A binder at this site has to cover exposed aromatic and aliphatic side chains, set in loops and strands, while accommodating the charged and polar groups around them. The target is an ASCH domain-containing protein from an uncultured Desulfovibrio species, and the binder is a nanobody. Structures and changes in binding are computed throughout, and none is measured. Residues are numbered sequentially along each chain, not by an antibody scheme.

Target sequence: MIYPVISIRQPWAALILLGLKDIENRSWPLPDAYVGVPILLHSSKASRFDPQSINREAHRRGMCILPCDARHVARTGCILGAIVFDGCQGNFGTPQSRWCDEDALFWWHIQEVTRLPQPIPASGHLRFWTFDLV

Starting nanobody: QVQLVESGGGSVQAGGSLRLSCAASGVIAEFPILGWFRQAPGKQREFVAAIVRADGKTYYADSVKGRFTITRDNAKNTMYLQMDSLKPEDTAVYYCNAKDLDSSGRLLDYWGQGTQVTVSS

Modelled complex:
Amino acid sequence: MIYPVISIRQPWAALILLGLKDIENRSWPLPDAYVGVPILLHSSKASRFDPQSINREAHRRGMCILPCDARHVARTGCILGAIVFDGCQGNFGTPQSRWCDEDALFWWHIQEVTRLPQPIPASGHLRFWTFDLV
Amino acid sequence: QVQLVESGGGSVQAGGSLRLSCAASGVIAEFPILGWFRQAPGKQREFVAAIVRADGKTYYADSVKGRFTITRDNAKNTMYLQMDSLKPEDTAVYYCNAKDLDSSGRLLDYWGQGTQVTVSS
């Protein structure tokens, strides 16, 4: 079955899947077709990723991570789970979350996250792309 | 450097209407986000309305929904804010705003100098 996919860099992908990060920061608005729709989360491939950055970014925002949970989502170049967005706010005023970047044009709100039992290696693409889950 | 100039402000009694204009030196249709903000004395600047290029949608603060309408006229290179059913709490300096990204993806904010709107009871 073919699903929409979005690629997100680490450590942000991990922070989302851990249920800590409730905002995706983008320069373009969430299309209406993807509101309330399960979207696969792909972690962007990276030559260097420090898993300790997951803890550092959470700590910078006054949050704590359970140590054992981070290891399971600290992969790159893989489909790791799914997310559901419930809406999008433009950077017009007061941020709705500690995860809103002041330099982003749009803040996409994450309603739900689900982790896959096993990561699925995949090459990423810009914006929304598609992947066939057999 | 983008220049934004507001006009159309003034004094009106409660229940009245005003139309604000924002003229731009850049091509107004090229900005990802165009908007209006306002600042009442002693308060922080607050969001009023916006147009988003990518989806063509308009957005409004809850306090102005159903009373204010943001529009854009690309031929005149002008953005408008139609303000109907004005209330004394709408009294503020109104600013037009344009948001863009530079070549590095950093946010650029352009602001006008503001136009005063005064609504008397």
């Amino acid at each position: 079955m073919i699903y929409p996919v979005i690629s997100i860099r680490q450590p942000w992908a991990a922070l989302i899947l851990l249920g800590l990060k409730d905002i995706e920061n983008r320069s373009w608005p969430l299309p209406d077709a993807y509101v309330g729709v399960p979207i696969l989360l792909h972690s962007s491939k990276a030559s260097r990723f420090d898993p300790q950055s997951i803890n550092r970014e959470a700590h910078r925002r006054g949050m704590c991570i359970l140590p054992c949970d981070a290891r399971h989502v600290a992969r790159t170049g893989c489909i790791l789970g799914a997310i559901v967005f419930d809406g999008c706010q433009g950077n017009f005023g007061t941020p709705q979350s500690r995860w809103c970047d002041e330099d982003a044009l749009f803040w996409w709100h994450i309603q739900e996250v689900t982790r896959l039992p096993q990561p699925i290696p995949a090459s990423g693409h810009l914006r929304f792309w598609t992947f066939d889950l057999v | 450097q983008v220049q934004l100039v507001e006009s159309g402000g003034g004094s009106v009694q409660a229940g009245g209407s005003l139309r604000l204009s924002c003229a731009a030196s850049g091509v107004i249709a090229e900005f990802p986000i165009l908007g209006w903000f306002r600042q009442a004395p002693g308060k922080q600047r607050e969001f009023v309305a916006a147009i988003v290029r990518a989806d063509g949608k308009t957005y409004y603060a809850d306090s102005v929904k159903g009373r204010f309408t943001i529009t854009r006229d690309n031929a005149k290179n002008t953005m408008y804010l139609q303000m109907d059913s004005l209330k004394p709490e709408d009294t503020a300096v109104y600013y037009c705003n344009a948001k863009d990204l530079d070549s590095s993806g950093r946010l650029l904010d352009y602001w006008g100098q503001g136009t005063q709107v005064t609504v008397s009871s």

At the start, the binder's I33, F37, F47, A50, V52 and Y59 gather around target F92, while CDR1 and CDR3 meet at target L105. CDR2 also reaches target F106, P29 and D32. Each round makes substitutions in the parent, the best design up to that point.

## Round 1: positions 32, 52 and 107

With P32->G, V52->D and L107->M, the modelled complex seems far more loosely bound. In the parent, binder P32 rests on target L105, V52 on target F92 and F106, and L107 on target D103 and L105. The variant cannot be placed reliably, so its contacts are unknown. Burying a carboxylate against phenyl rings is a plausible cost, though the three substitutions cannot be separated. The parent stays.

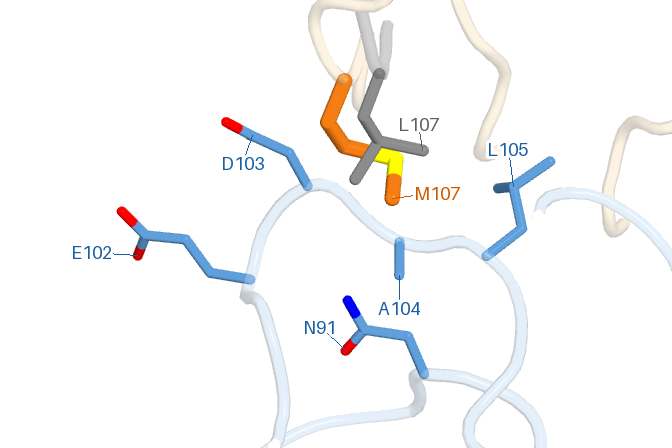
L107->M near target D103 and L105, with the old side chain gray, the new one orange and target residues blue. In every panel, a dashed line is a polar contact in that particular model; a bond that most other predictions lack is treated as absent in the text.

## Round 2: positions 50, 55 and 101

Introduced together, A50->M, D55->E and L101->A are a large setback for predicted binding. Binder A50 lies against target F92, D55 against target P29 and L101 against target L105, but the variant has no trustworthy binding geometry. Methionine may crowd F92, and alanine may leave L105 uncovered. None is kept.

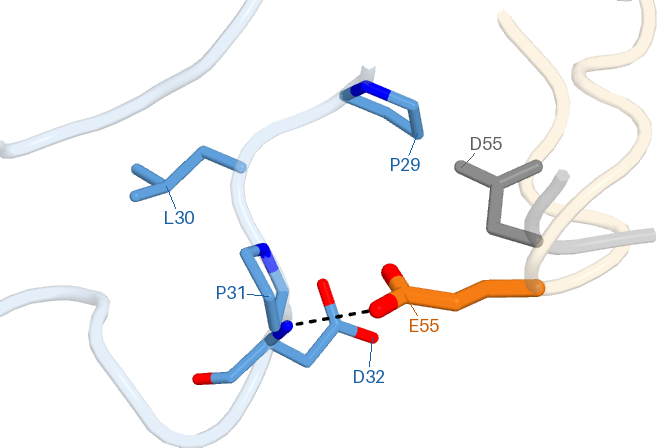
D55->E near target P29 and D32.

## Round 3: positions 50, 55 and 107

With A50->I, D55->L and L107->K in place, predicted binding is much weaker than for the parent, which stays. Again no dependable complex emerges. Both larger residues tried at binder position 50 accompany this result, suggesting little room beside target F92. Lysine at 107 could suit target D103, but it also brings charge next to target L105.

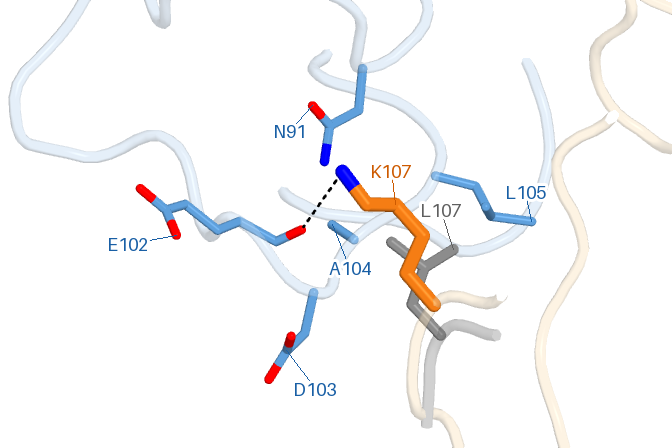
L107->K near target D103 and L105.

## Round 4: positions 57 and 107

With K57->V and L107->G, the predicted complex seems far looser. Valine cannot make the salt bridge from binder K57 to target D32, and glycine has no side chain to lay over target D103 and L105. The variant's placement is too uncertain to show which loss matters, and both substitutions are dropped.

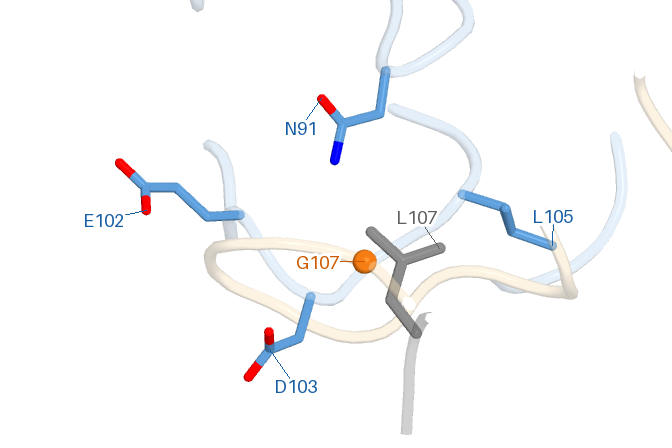
L107->G near target D103 and L105, with the variant laid onto the parent's pose.

## Round 5: positions 28 and 59

In this binder, I28->L and Y59->W are a predicted improvement. Binder position 28 in CDR1 makes no lasting target contact with either side chain. In CDR2, Y59 meets only target F92, whereas W59 keeps that contact and extends over target C88 and Q89. The broader indole ring is the likelier source of the gain, although it is not tested alone. Both substitutions enter the parent.

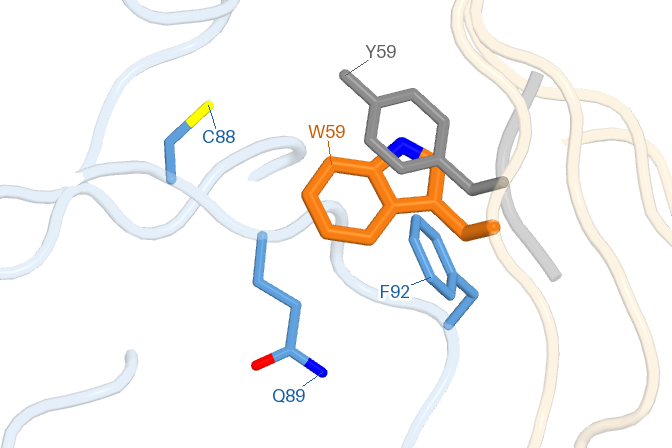
Y59->W beside target C88, Q89 and F92.

## Round 6: positions 32 and 57

With P32->A and K57->L in place, binding is predicted to be stronger than for the parent. Both sites actually lose contact: binder A32 no longer rests on target L105, and L57 trades the salt bridge to target D32 for a glancing touch on target P29 and C88.

Elsewhere, binder F31 settles onto target W28 and P29, I33 exchanges target F92 for G90, and A54 leaves target P29. Removing proline's backbone constraint may let CDR1 reseat, with the new aromatic packing outweighing the losses. Both substitutions are carried forward.

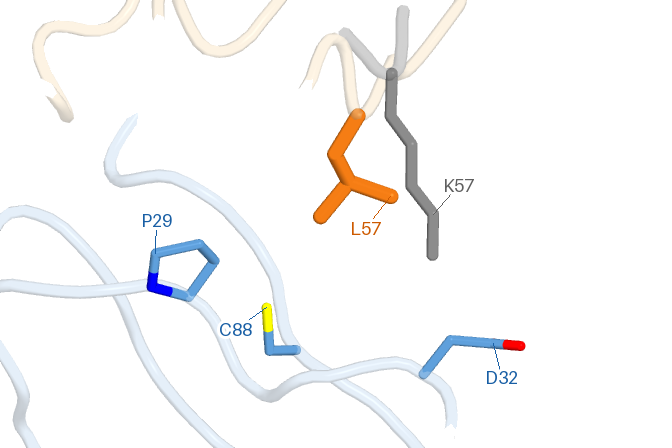
K57->L near target P29, D32 and C88.

## Round 7: positions 31, 55 and 57

With F31->Y, D55->Q and L57->K, the modelled complex seems more tightly bound. Binder Y31 keeps the phenylalanine's contacts with target W28, P29 and F106 and adds a hydrogen bond to target R127. Q55 lies against target P29, which D55 only grazes in the parent, and K57 restores the salt bridge to target D32. Binder W59 loses a contact with target G90. Each substitution adds a plausible benefit, so credit cannot go to any one. This variant becomes the parent.

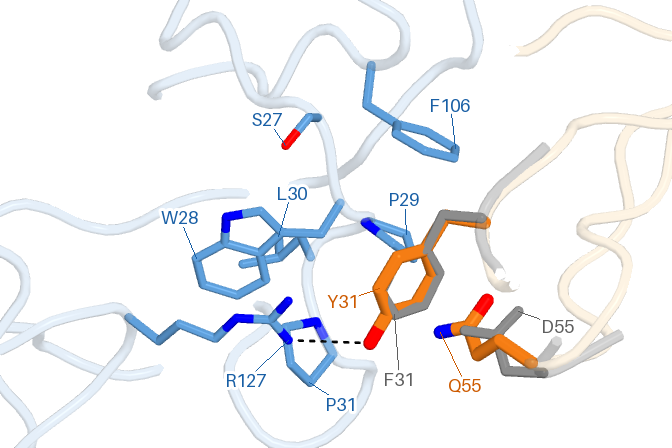
F31->Y and D55->Q near target W28, P29, F106 and R127.

## Round 8: positions 31 and 101

Introduced into this parent, Y31->W and L101->T are a setback for computed binding. Binder W31 still covers target W28 and P29 but loses F106 and the hydrogen bond to R127. In CDR3, T101 keeps target L105 and loses S27. A bulkier ring may fit less well, and threonine offers L105 less nonpolar surface than leucine. Neither is retained.

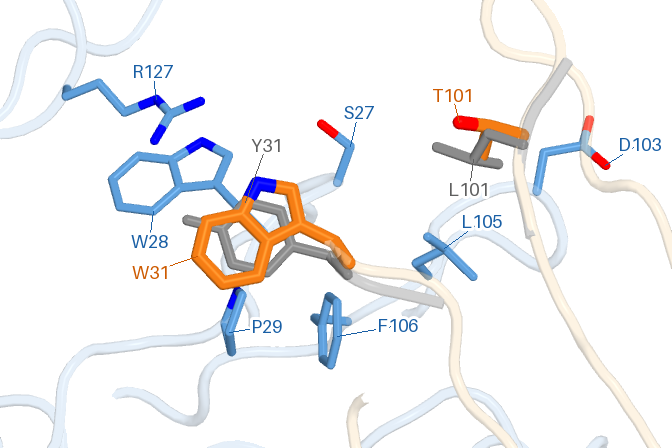
Y31->W and L101->T near target S27, W28, P29, L105, F106 and R127.

## Round 9: positions 31 and 101

With Y31->G and L101->K in place, predicted binding is weaker than for the parent. Binder G31 leaves target W28, P29 and R127, and merely brushes S27, L105 and F106. K101 stays on target L105 and gains a hydrogen bond to the backbone of target D103, which apparently does not make up for the lost packing. The parent stands.

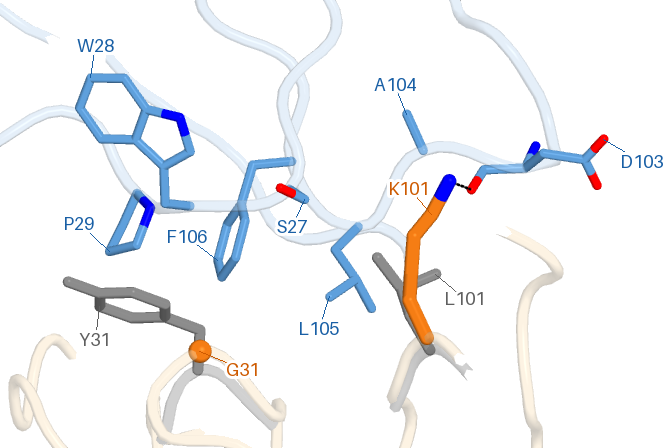
Y31->G and L101->K near target W28, P29, D103 and L105.

## Round 10: positions 104 and 106

With S104->G and R106->K, the modelled complex seems just as tightly bound. Neither of these binder CDR3 positions holds the target in the parent. G104 remains clear of it, and K106 only skims target D103, while binder Y31 gains some packing against target R127. These positions appear peripheral, and the parent is unchanged.

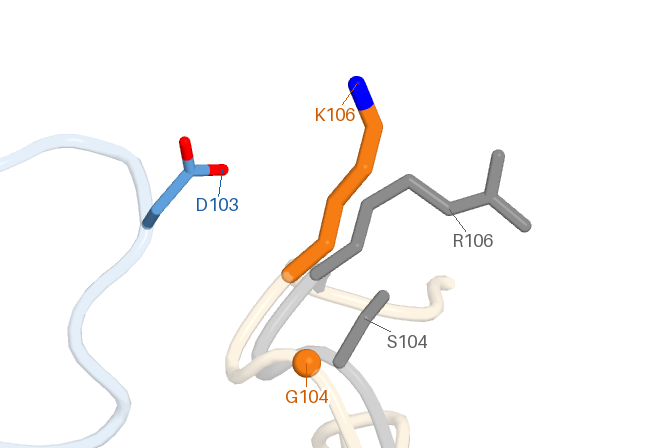
R106->K and S104->G near target D103.

## Round 11: positions 31 and 100

Together, Y31->A and D100->Q are a large predicted setback for binding. Binder A31 loses all of tyrosine's contacts with target W28, P29, F106 and R127, and I33 comes off target G90. Q100 gives up the faint touch of D100 on target L105. Losing the ring is the visible cost, but D100 might also support the shape of CDR3. Both substitutions are discarded.

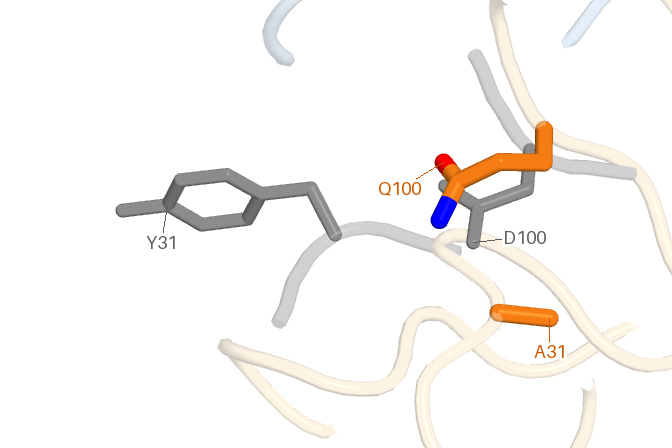
Y31->A and D100->Q, with the parent laid onto the new pose and no target residue close enough to draw.

## Round 12: positions 31 and 55

With Y31->N and Q55->N in place, predicted binding is about the same as for the parent, which stays. Binder N31 keeps target W28 and P29 but loses F106 and the bond to R127, and N55 only just reaches target P29. The contacts do not explain why these losses cost so little. Evidently neither the ring nor its hydrogen bond is indispensable, perhaps because a flat amide can also lie against W28 and P29.

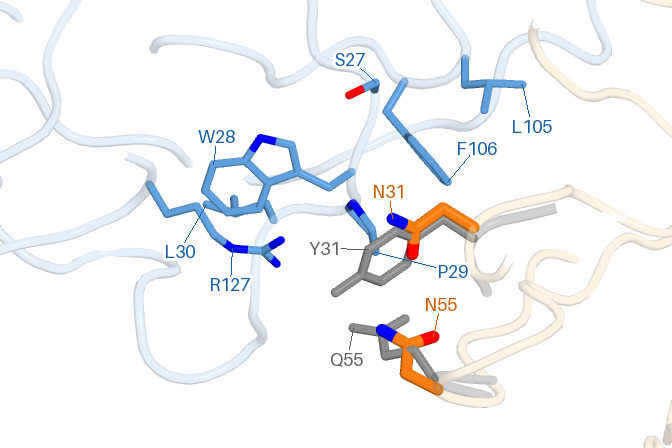
Y31->N and Q55->N near target W28, P29, F106 and R127.

## Round 13: positions 54 and 104

With A54->S and S104->G, the computed complex seems as tightly bound as before. Neither binder position engages the target before or after, which fits the lack of effect. Binder W59 regains target G90 without evident benefit, and the parent is kept.

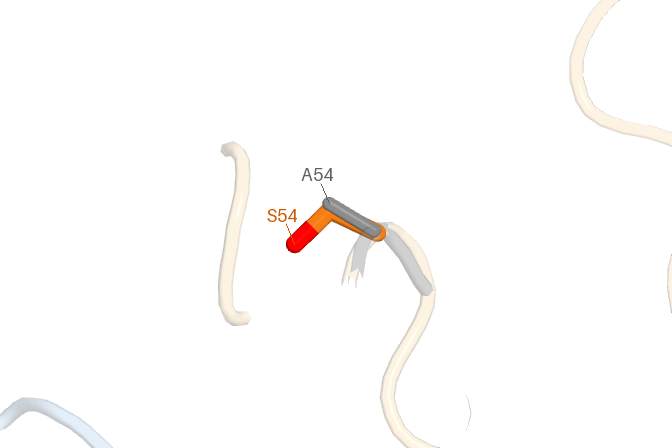
A54->S, with no target residue close enough to draw.

## Round 14: positions 55 and 101

Introduced into this parent, Q55->V and L101->I are neutral for predicted binding. Binder V55 leaves target P29, I101 keeps target L105 but loses S27, and K57 gains contact with target C88. The contacts lost seem minor, and isoleucine presumably covers L105 about as well as leucine. Neither substitution is adopted.

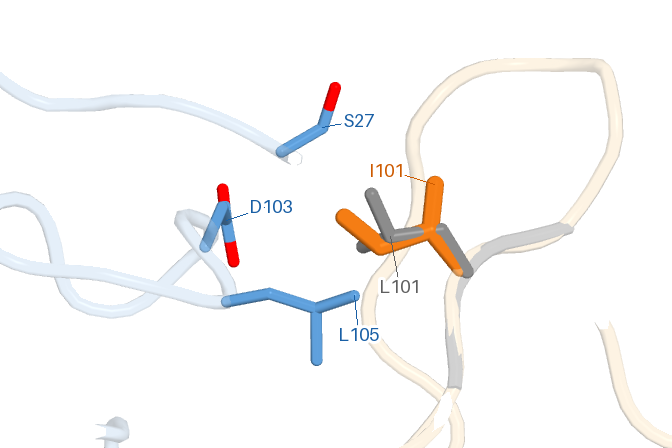
L101->I near target S27, D103 and L105.

## Round 15: positions 31 and 99

With Y31->F and K99->Q in place, predicted binding is far weaker than for the parent, and the variant has no reliable placement. Phenylalanine already occupies binder position 31 in earlier parents, so suspicion falls on position 99. There, in the parent, CDR3's K99 lies along target N91 and F92, and glutamine would supply neither its long aliphatic stem nor its charge. The parent stays.

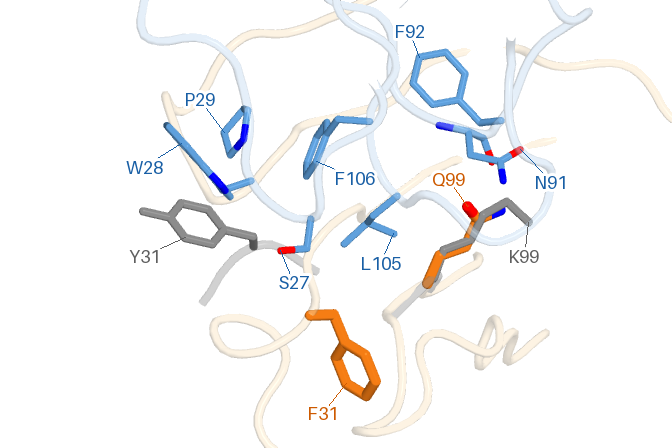
Y31->F and K99->Q near target W28, P29, N91 and F92, with the variant laid onto the parent's pose.

## Round 16: positions 31 and 55

With Y31->R and Q55->G, the modelled complex seems more loosely bound. Binder R31 abandons target W28, P29, F106 and R127 for L105, possibly repelled by the like charge of R127. G55 leaves target P29, and binder L101 loses target S27. Since round 14 tolerates similar losses at 55 and 101, arginine is the likelier cause, though glycine could also loosen CDR2. Neither is kept.

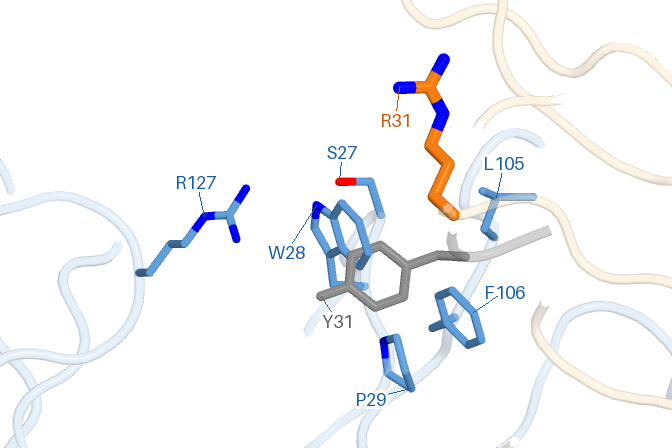
Y31->R near target W28, P29, L105 and R127.

## The resulting design

The best design is that of round 7, which carries I28->L, F31->Y, P32->A, D55->Q and Y59->W, with the original K57 restored. It is predicted to bind far better than the starting nanobody, and its interface is modelled with confidence.

Final nanobody: QVQLVESGGGSVQAGGSLRLSCAASGVLAEYAILGWFRQAPGKQREFVAAIVRAQGKTWYADSVKGRFTITRDNAKNTMYLQMDSLKPEDTAVYYCNAKDLDSSGRLLDYWGQGTQVTVSS

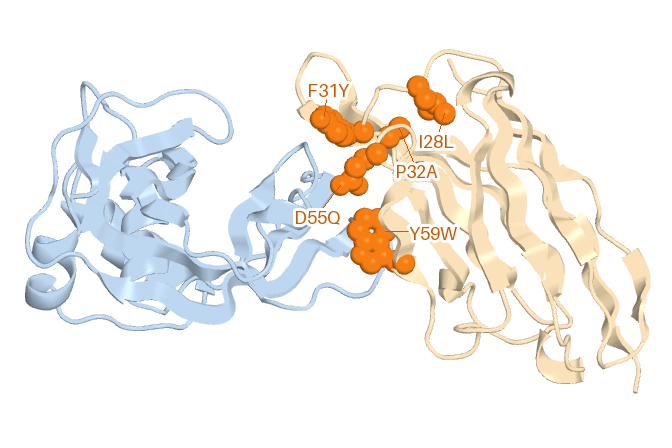
The whole final complex, with the target pale blue, the binder pale orange and side chains that differ from the start as orange spheres.

## What this target wants

The predictions favor broad nonpolar cover of target F92, L105 and F106. Binder F37, F47 and a small A50 surround F92, joined by the long side chain of K99. Tryptophan at 59 spans target C88, Q89, F92 and F106 and hydrogen-bonds to the C88 backbone. Aliphatic residues at binder 33, 101 and 107 cover L105, while I33 and V52 meet F106.

Binder position 31 is best given a side chain that lies against target W28 and P29. Tyrosine, with alanine next to it at 32, does so and also reaches target R127, and asparagine appears to be tolerated. Lysine at 57 pairs with target D32, though a design can improve without that bridge. Binder positions 54, 55, 104 and 106 accept modest changes.

The predictions argue against bulk at binder position 50, charge at 52, glycine, alanine, tryptophan or arginine at 31, glutamine at 99, small or polar residues at 101, and replacing L107. Each warning comes from substitutions made in combination, so it marks a risk rather than an established cause.